# Redesigning a nanobody against a DUF2185 protein

The target is a bacterial DUF2185 domain-containing protein: MKIIEENKNKSAITTKYVVNNNSIIVSVFYDEDGDWQFFGKEEVSEEDAIVVSIQEMIDIDKSLVNLPDLKEGESAYRKNKESIWLIRK

The starting nanobody, numbered sequentially along its chain: QVQLVESGGGVVQPGRSLRLSCAASGFSGNVLAKGWYRQAPGKQRELVASILKVRDLINYADSVKGRFTISRDNSKNTMYLQMNSLKPEDTAVYYCATSSSTRLTERTVDHWGQGTQVTVSS

Computed backbone of the complex, before any changes:
Amino acid sequence: MKIIEENKNKSAITTKYVVNNNSIIVSVFYDEDGDWQFFGKEEVSEEDAIVVSIQEMIDIDKSLVNLPDLKEGESAYRKNKESIWLIRK
Amino acid sequence: QVQLVESGGGVVQPGRSLRLSCAASGFSGNVLAKGWYRQAPGKQRELVASILKVRDLINYADSVKGRFTISRDNSKNTMYLQMNSLKPEDTAVYYCATSSSTRLTERTVDHWGQGTQVTVSS
């Protein structure tokens, strides 16, 4: 699944650090349910998670459109905003 | 309409095992947290174990850590609680619960099962 082909109104999970603190997104999951999750470098606890739309995520970081095609259960990571995405199975 | 149906409860001796199942039907697409609560007679209902969609984070009550294991099977839309080394203190009605919130608390639960009785006695 490429994020550019996803329903932009679909719910996704990210963190307060990404939304409120400009944390750079370095880890992206296309989970076993076919849902998207987006994380910065911070350790994630349940209280840090927030729900957003796919469109809101792309608005926060337009470089997300460069994510590779991910299968359910796969993730992509990068070192920083200028790095390419690498798939982790 | 979402329905949650627990099964697998029963009467067992201390040290034995049981596996609880929670089958969901009429599924809403927004389940972000799911888990098991229990209530013993005369006690407050307590969280036993949960799985959160965020990073598949799993939480356990301290009293069950190392003995109980929560898991799920997405192909069957079913959640499990494997209960090993059962103690009389584990005697309770066990409820499955789901939430559209990122956290599972009594205030965030959207749907409760009817409960299944677990009795541990010699």

Nothing here is measured in a lab: every structure and every effect on binding is a computer prediction.

## p.Leu52Phe, p.Arg55Tyr and p.Asn59Gln

In the binder's CDR2 loop, Leu52 rests against target Glu46, and Asn59 hydrogen-bonds to it. Binder Arg55 lies on target Phe29 and Phe39, with a backbone hydrogen bond to Gln37.

Introduce these substitutions and you get a steep decline in predicted binding. No reliable pose emerges to explain it, and the starting design remains the parent sequence, on which candidates are built.

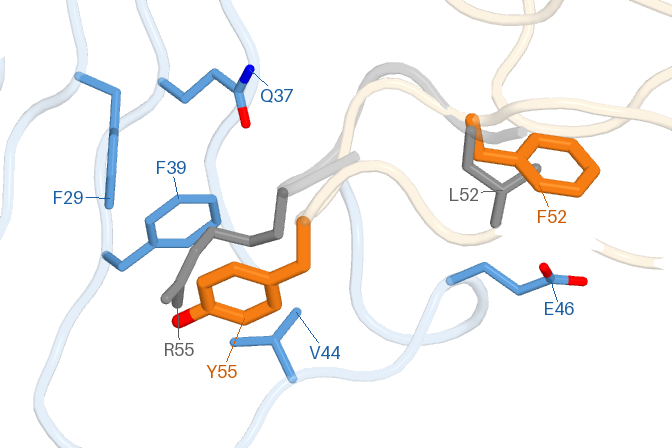
Binder p.Arg55Tyr and p.Leu52Phe, old side chains gray and new ones orange, with target Phe29, Phe39 and Glu46 in blue. In every panel, a dashed line is a polar contact in that particular model; the description keeps to bonds found in a majority of the models.

## p.Leu52His and p.Arg55Val

Histidine replaces the leucine beside target Glu46, and valine the arginine on target Phe29 and Phe39. Compared with the parent sequence, the predicted outcome is a large loss. The binder's placement is uncertain, but valine may be too short to reach those rings.

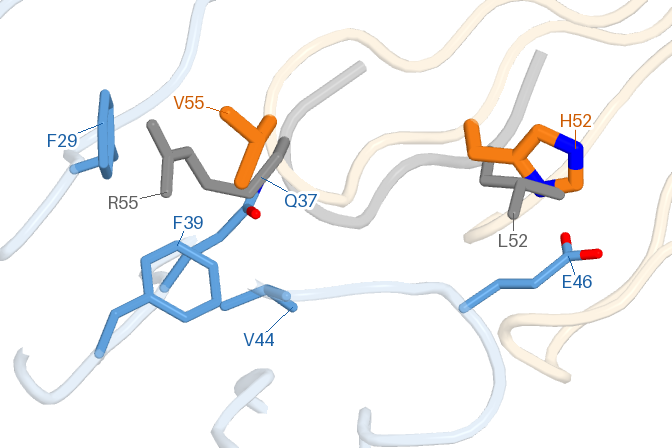
Binder p.Arg55Val and p.Leu52His with target Phe29, Phe39 and Glu46.

## p.Leu57Lys and p.Thr102Arg

Binder Leu57 touches target Ser45, while Thr102, in CDR3, touches target Ala49. Make both positively charged and the target is expected to find a far looser partner. With no dependable pose, the cause is unclear, though acidic neighbours evidently do not guarantee a welcome for positive charge.

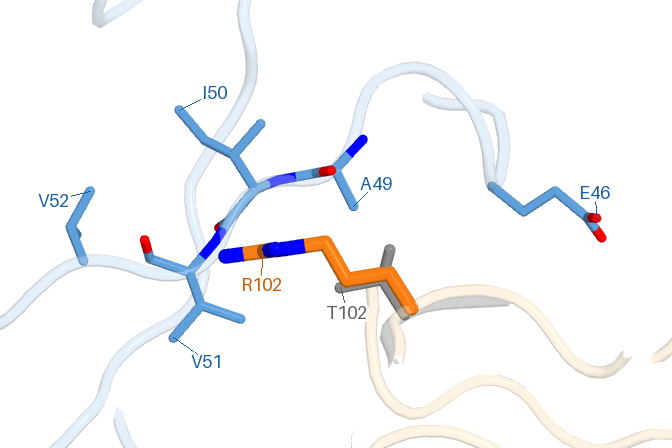
Binder p.Thr102Arg, overlaid on the parent pose, with target Glu46, Ala49 and Val51.

## p.Lys53Tyr and p.Leu57Met

Binder Lys53 forms salt bridges with target Asp31, Asp33 and Asp35, leans on Ile13 and makes a backbone hydrogen bond to Gln37. Binder Leu57 meets target Ser45.

Introduce tyrosine and methionine, and predicted binding falls sharply. The complex is unresolved, but a neutral tyrosine cannot replace those salt bridges.

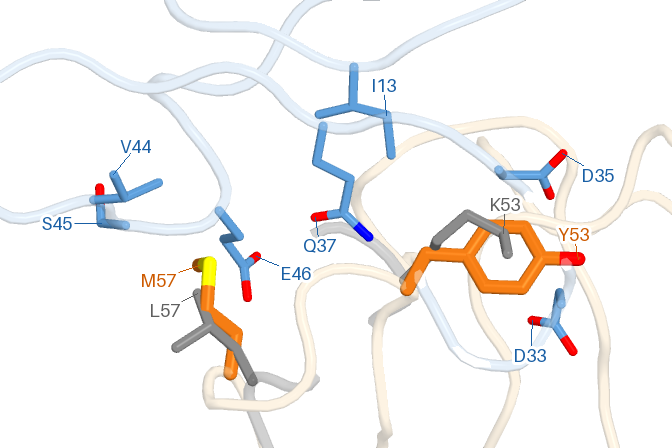
Binder p.Lys53Tyr and p.Leu57Met, overlaid on the parent pose, with target Asp33, Asp35 and Ser45.

## p.Lys53Thr and p.Val54Trp

This candidate changes the aspartate-facing lysine along with binder Val54, which nestles among target Ile13, Phe39 and Ala49. Against the parent sequence, the computed result is a heavy loss, without a trustworthy pose. Lost charge or crowding by tryptophan could be responsible.

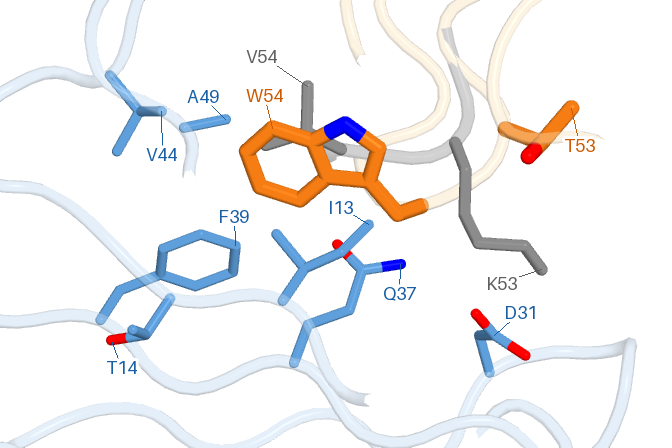
Binder p.Val54Trp and p.Lys53Thr, overlaid on the parent pose, with target Ile13, Asp31 and Phe39.

## p.Lys53Ala and p.Asn59Tyr

Alanine removes the charge facing the target's aspartates, and tyrosine replaces the asparagine bonded to target Glu46. The target is predicted to find this a much looser partner. No clear arrangement appears, although missing salt bridges are again a plausible cause.

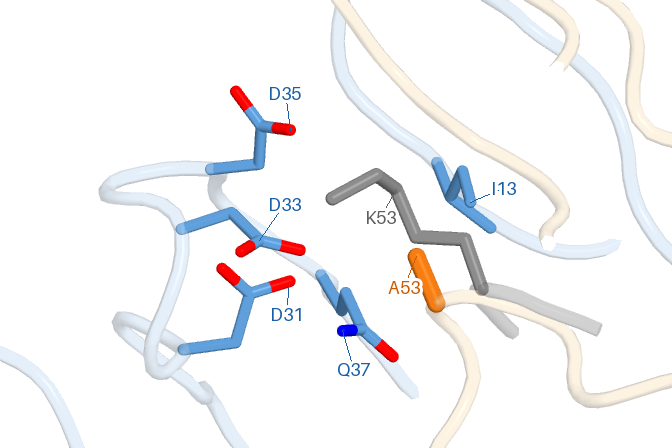
Binder p.Lys53Ala with target Asp31, Asp33 and Asp35.

## p.Leu52Ile, p.Lys53Arg and p.Arg55Asn

These binder positions face the target's Glu46, aspartate cluster and phenylalanines, respectively. Introduce the substitutions and modelled binding drops steeply, leaving the pose in doubt. Keeping a positive charge at position 53 is not enough in this combination.

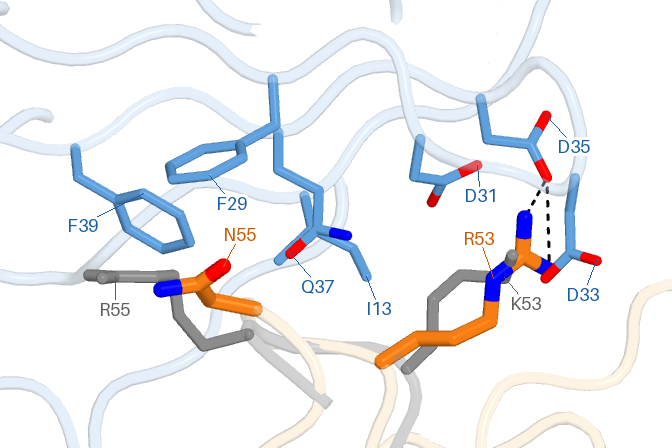
Binder p.Lys53Arg and p.Arg55Asn with target Phe29, Asp31, Asp33 and Asp35.

## p.Val54Ile and p.Leu57Ala

Binder Val54, against target Ile13, Phe39 and Ala49, grows by a carbon, while binder Leu57, against target Ser45, shrinks. Relative to the parent sequence, the predicted outcome is a loss.

Ile54 keeps target Ile13 and Phe39 but gives up Ala49, and Ala57 makes no lasting contact. Binder Leu52 and Asn59 let go of target Glu46, and binder Thr102 leaves Ala49. Meanwhile, binder Asp56 meets target Asp31 and Glu32, suggesting a shift that brings like charges together.

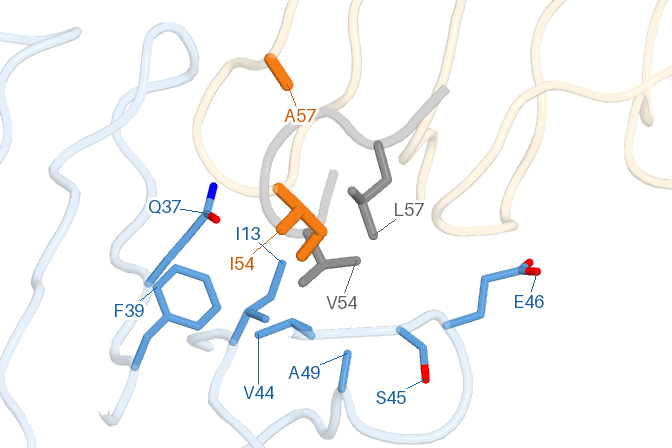
Binder p.Val54Ile and p.Leu57Ala with target Ile13, Phe39 and Ser45.

## p.Leu52Val, p.Val54Lys and p.Leu57Tyr

The binder's leucines touch target Glu46 and Ser45, and its valine sits by target Ile13, Phe39 and Ala49. Replace all three and the target is expected to find a far weaker partner. The geometry is unreliable, but burying lysine among nonpolar residues would probably be costly.

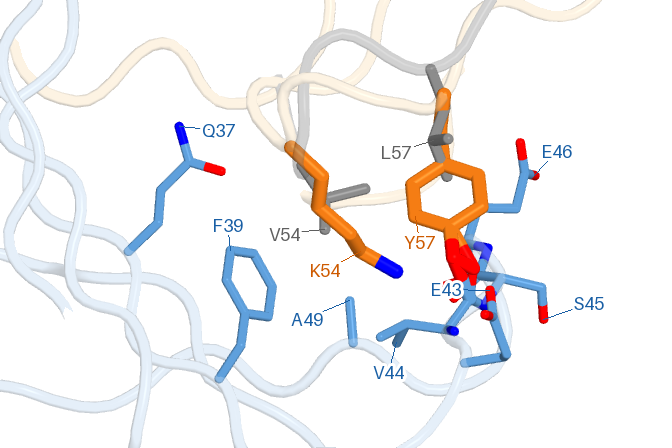
Binder p.Val54Lys and p.Leu57Tyr with target Phe39, Ser45 and Ala49.

## p.Lys53His and p.Val54Asn

Binder Lys53 pairs with the target's aspartates, and Val54 covers the neighbouring hydrophobic patch. Introduce histidine and asparagine, and you get a large predicted decline with no settled pose. Mostly neutral histidine and polar asparagine seem poor matches for these respective surfaces.

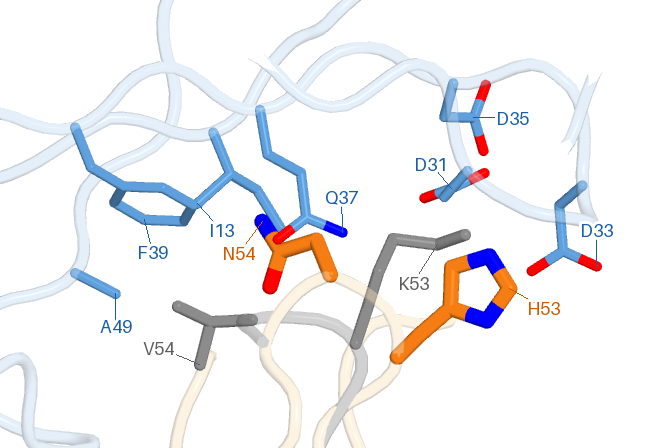
Binder p.Lys53His and p.Val54Asn, overlaid on the parent pose, with target Ile13, Asp35 and Phe39.

## p.Leu52Lys and p.Arg55Tyr

Lysine replaces the leucine touching target Glu46, and tyrosine the arginine on target Phe29 and Phe39. The computed outcome against the parent sequence is a major loss. Charge pairing and ring stacking are conceivable, but no credible complex supports either.

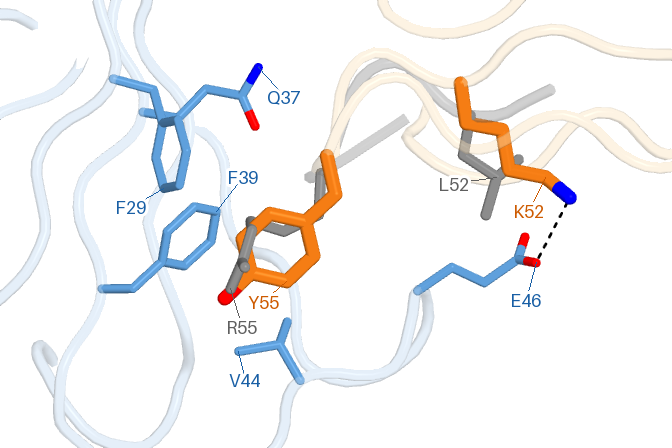
Binder p.Arg55Tyr and p.Leu52Lys with target Phe29, Phe39 and Glu46.

## p.Val54Gln, p.Arg55Val and p.Thr102Leu

Binder Val54 and Arg55 share target Phe39, while binder Thr102 meets target Ala49. With these substitutions, the target gets a much looser predicted partner. The pose is too uncertain to show which change matters, and the starting design is still the parent sequence.

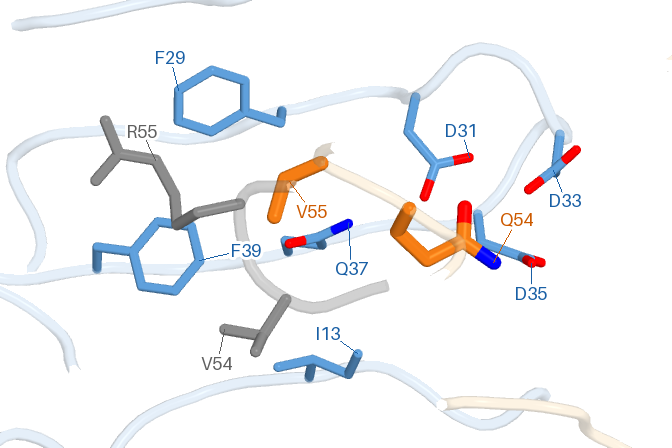
Binder p.Val54Gln and p.Arg55Val, overlaid on the parent pose, with target Ile13, Phe29 and Phe39.

## p.Leu32Tyr and p.Arg55Leu

Binder Leu32, in CDR1, only grazes target Ile13 and Val51. Binder Arg55 lies across target Phe29 and Phe39 without forming a salt bridge. Introduce tyrosine and leucine, and you get an improvement in predicted binding.

Tyr32 now sits against Ile13 and Val51. Leu55 keeps both phenylalanines and the backbone hydrogen bond to target Gln37, and adds target Val44. The larger ring probably fills a gap, while leucine may suit a greasy patch better than a charged side chain does. Either could drive the gain, and both enter the parent sequence.

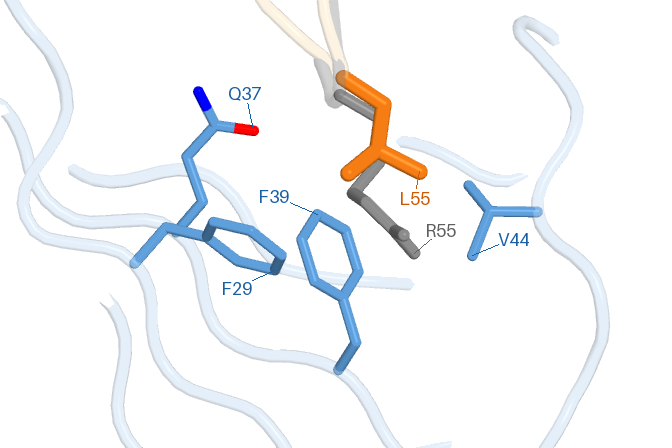
Binder p.Arg55Leu with target Phe29, Gln37, Phe39 and Val44.

## p.Leu52Phe and p.Thr102Ala

Binder Leu52 grows beside target Glu46, and binder Thr102 shrinks beside target Ala49. Compared with the new parent sequence, the predicted outcome is a large loss.

Both positions keep their partners, and binder Tyr32 gains a hydrogen bond to the backbone of target Ser11. However, binder Arg103 loses its salt bridge to Glu46, perhaps disturbed by the new ring.

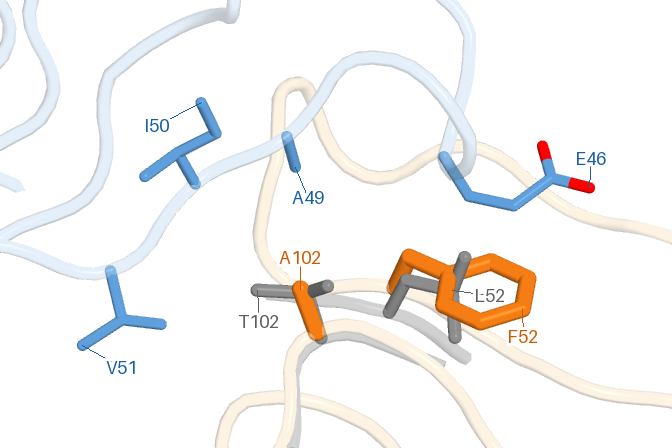
Binder p.Thr102Ala and p.Leu52Phe with target Glu46 and Ala49.

## p.Tyr32Asn and p.Lys53Tyr

Binder Tyr32 covers target Ile13 and Val51, and binder Lys53 engages the aspartate cluster. Replace both and the target is expected to find a far looser partner. No firm pose results, possibly because hydrophobic coverage and charge pairing go together.

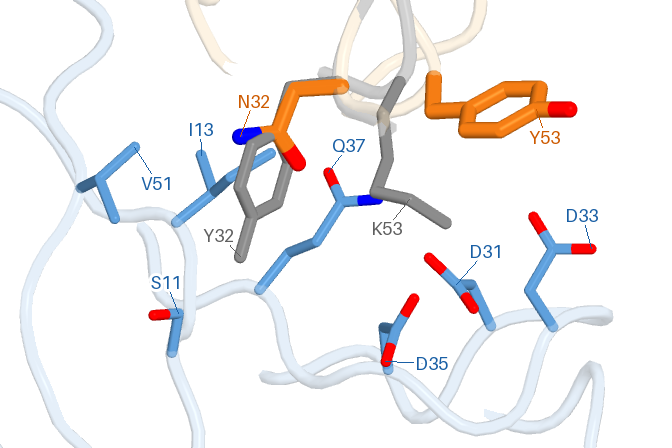
Binder p.Lys53Tyr and p.Tyr32Asn, overlaid on the parent pose, with target Ile13, Asp33 and Val51.

## p.Tyr32His and p.Leu55Val

This candidate shrinks the tyrosine on target Ile13 and Val51, and the leucine on target Phe29, Phe39 and Val44. Introduce the pair and computed binding declines sharply. The binder cannot be placed reliably, but smaller side chains may underfill both patches.

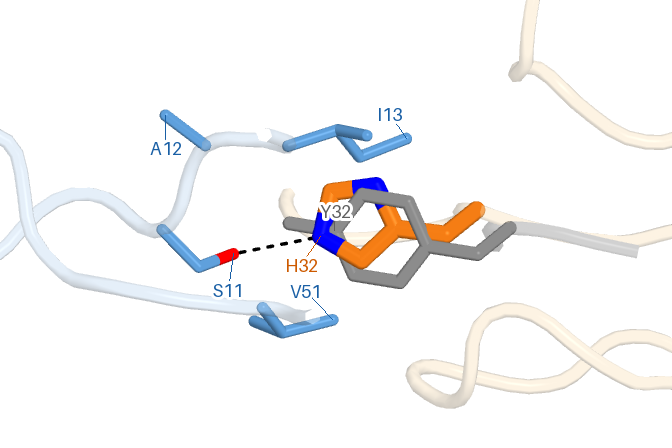
Binder p.Tyr32His with target Ser11, Ile13 and Val51.

## p.Leu57Met and p.Arg103Thr

Binder Leu57 touches target Ser45, and Arg103, in CDR3, forms a salt bridge with target Glu46. Against the parent sequence, the predicted outcome is a gain.

Met57 stretches along target Val44, Ser45 and Glu46, Thr103 rests against Glu46, and binder Tyr32 hydrogen-bonds to target Ser11. Flexible methionine may follow this surface better than branched leucine, though its effect is not isolated. The salt bridge proves dispensable here, so its loss alone may not explain the earlier p.Leu52Phe and p.Thr102Ala result. Met57 and Thr103 join the parent sequence.

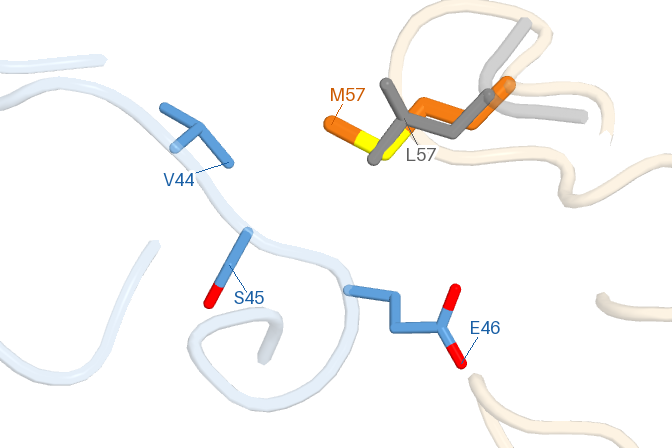
Binder p.Leu57Met with target Val44, Ser45 and Glu46.

## p.Tyr32Phe and p.Leu52Phe

Binder Tyr32 hydrogen-bonds to target Ser11 and covers Ile13 and Val51, while binder Leu52 touches target Glu46. Make both phenylalanine and the target is predicted to find a much looser partner.

Both rings actually touch more: Phe32 adds target Ala12 and Asp35, and Phe52 adds Ile13 and Ala49. Binder Asn30 and Thr102 also gain contacts. Yet the Ser11 hydrogen bond disappears, binder Lys53 loses its packing with target Asp35 and backbone bond to Gln37, and binder Val54 leaves Ala49. The extra bulk may unseat CDR2.

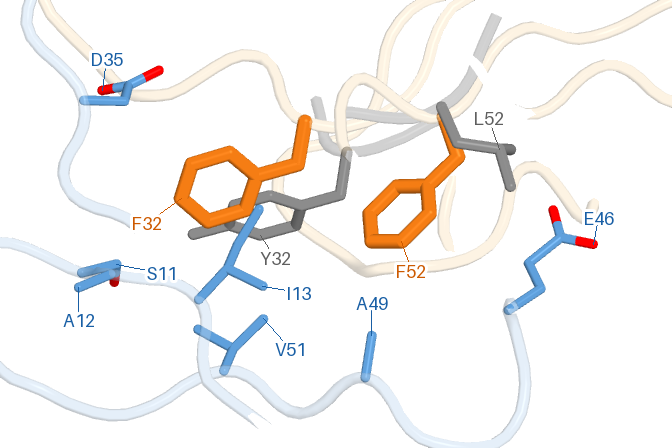
Binder p.Tyr32Phe and p.Leu52Phe with target Ser11, Ile13, Glu46 and Ala49.

## p.Asn30Arg, p.Asp56Gly and p.Thr102Leu

In the binder, Asn30 of CDR1 brushes target Ser11, Asp56 of CDR2 has no consistent partner, and Thr102 touches target Ala49. Introduce these substitutions and predicted binding improves, so all are kept.

Leu102 spreads across target Ile13, Ala49, Ile50 and Val51, while Arg30 and Gly56 add no direct contacts. Binder Arg72 gains a salt bridge to target Glu32, though binder Tyr32 loses its bond to target Ser11, and binder Val54 and Met57 release target Phe39 and Ser45, respectively.

Broader hydrophobic packing is a plausible explanation, as is a more positive binder facing an acidic target. Leu102 also appears in an earlier losing candidate, where the accompanying CDR2 changes may mask any benefit.

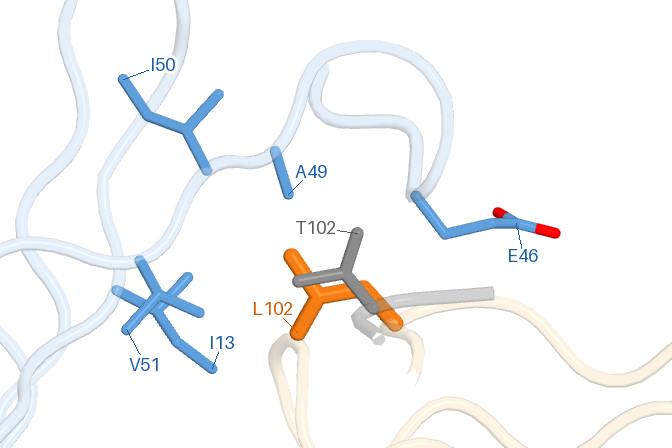
Binder p.Thr102Leu with target Ile13, Ala49, Ile50 and Val51.

## The resulting design

The best design carries p.Asn30Arg, p.Leu32Tyr, p.Arg55Leu, p.Asp56Gly, p.Leu57Met, p.Thr102Leu and p.Arg103Thr. It is predicted to bind far better than the start, with a confidently modelled interface.

Its sequence: QVQLVESGGGVVQPGRSLRLSCAASGFSGRVYAKGWYRQAPGKQRELVASILKVLGMINYADSVKGRFTISRDNSKNTMYLQMNSLKPEDTAVYYCATSSSLTLTERTVDHWGQGTQVTVSS

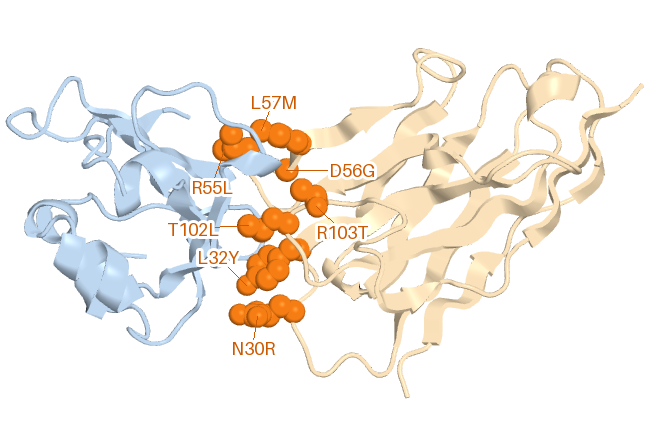
The whole final complex, with the target pale blue, the binder pale orange and the substituted side chains as orange spheres.

## What this target wants

Every candidate changes several residues, so individual preferences are inferences. The predictions favor lysine at binder position 53, facing target Asp31, Asp33 and Asp35, with framework Arg72 and Asn74 engaging the same acidic stretch.

Around that anchor, they favor well-fitted, largely nonpolar binder side chains: Leu52 and compact Val54, Leu55 on the target's phenylalanines, flexible Met57 by target Val44, and Tyr32 and Leu102 over target Ile13 and Val51. A small, neutral threonine at binder position 103 suffices beside target Glu46.

They disfavor combinations that replace binder Leu52, Lys53 or Val54, trim Tyr32, or put valine, asparagine or tyrosine at position 55. Extra contacts appear to be a poor trade when they disturb the lysine anchor.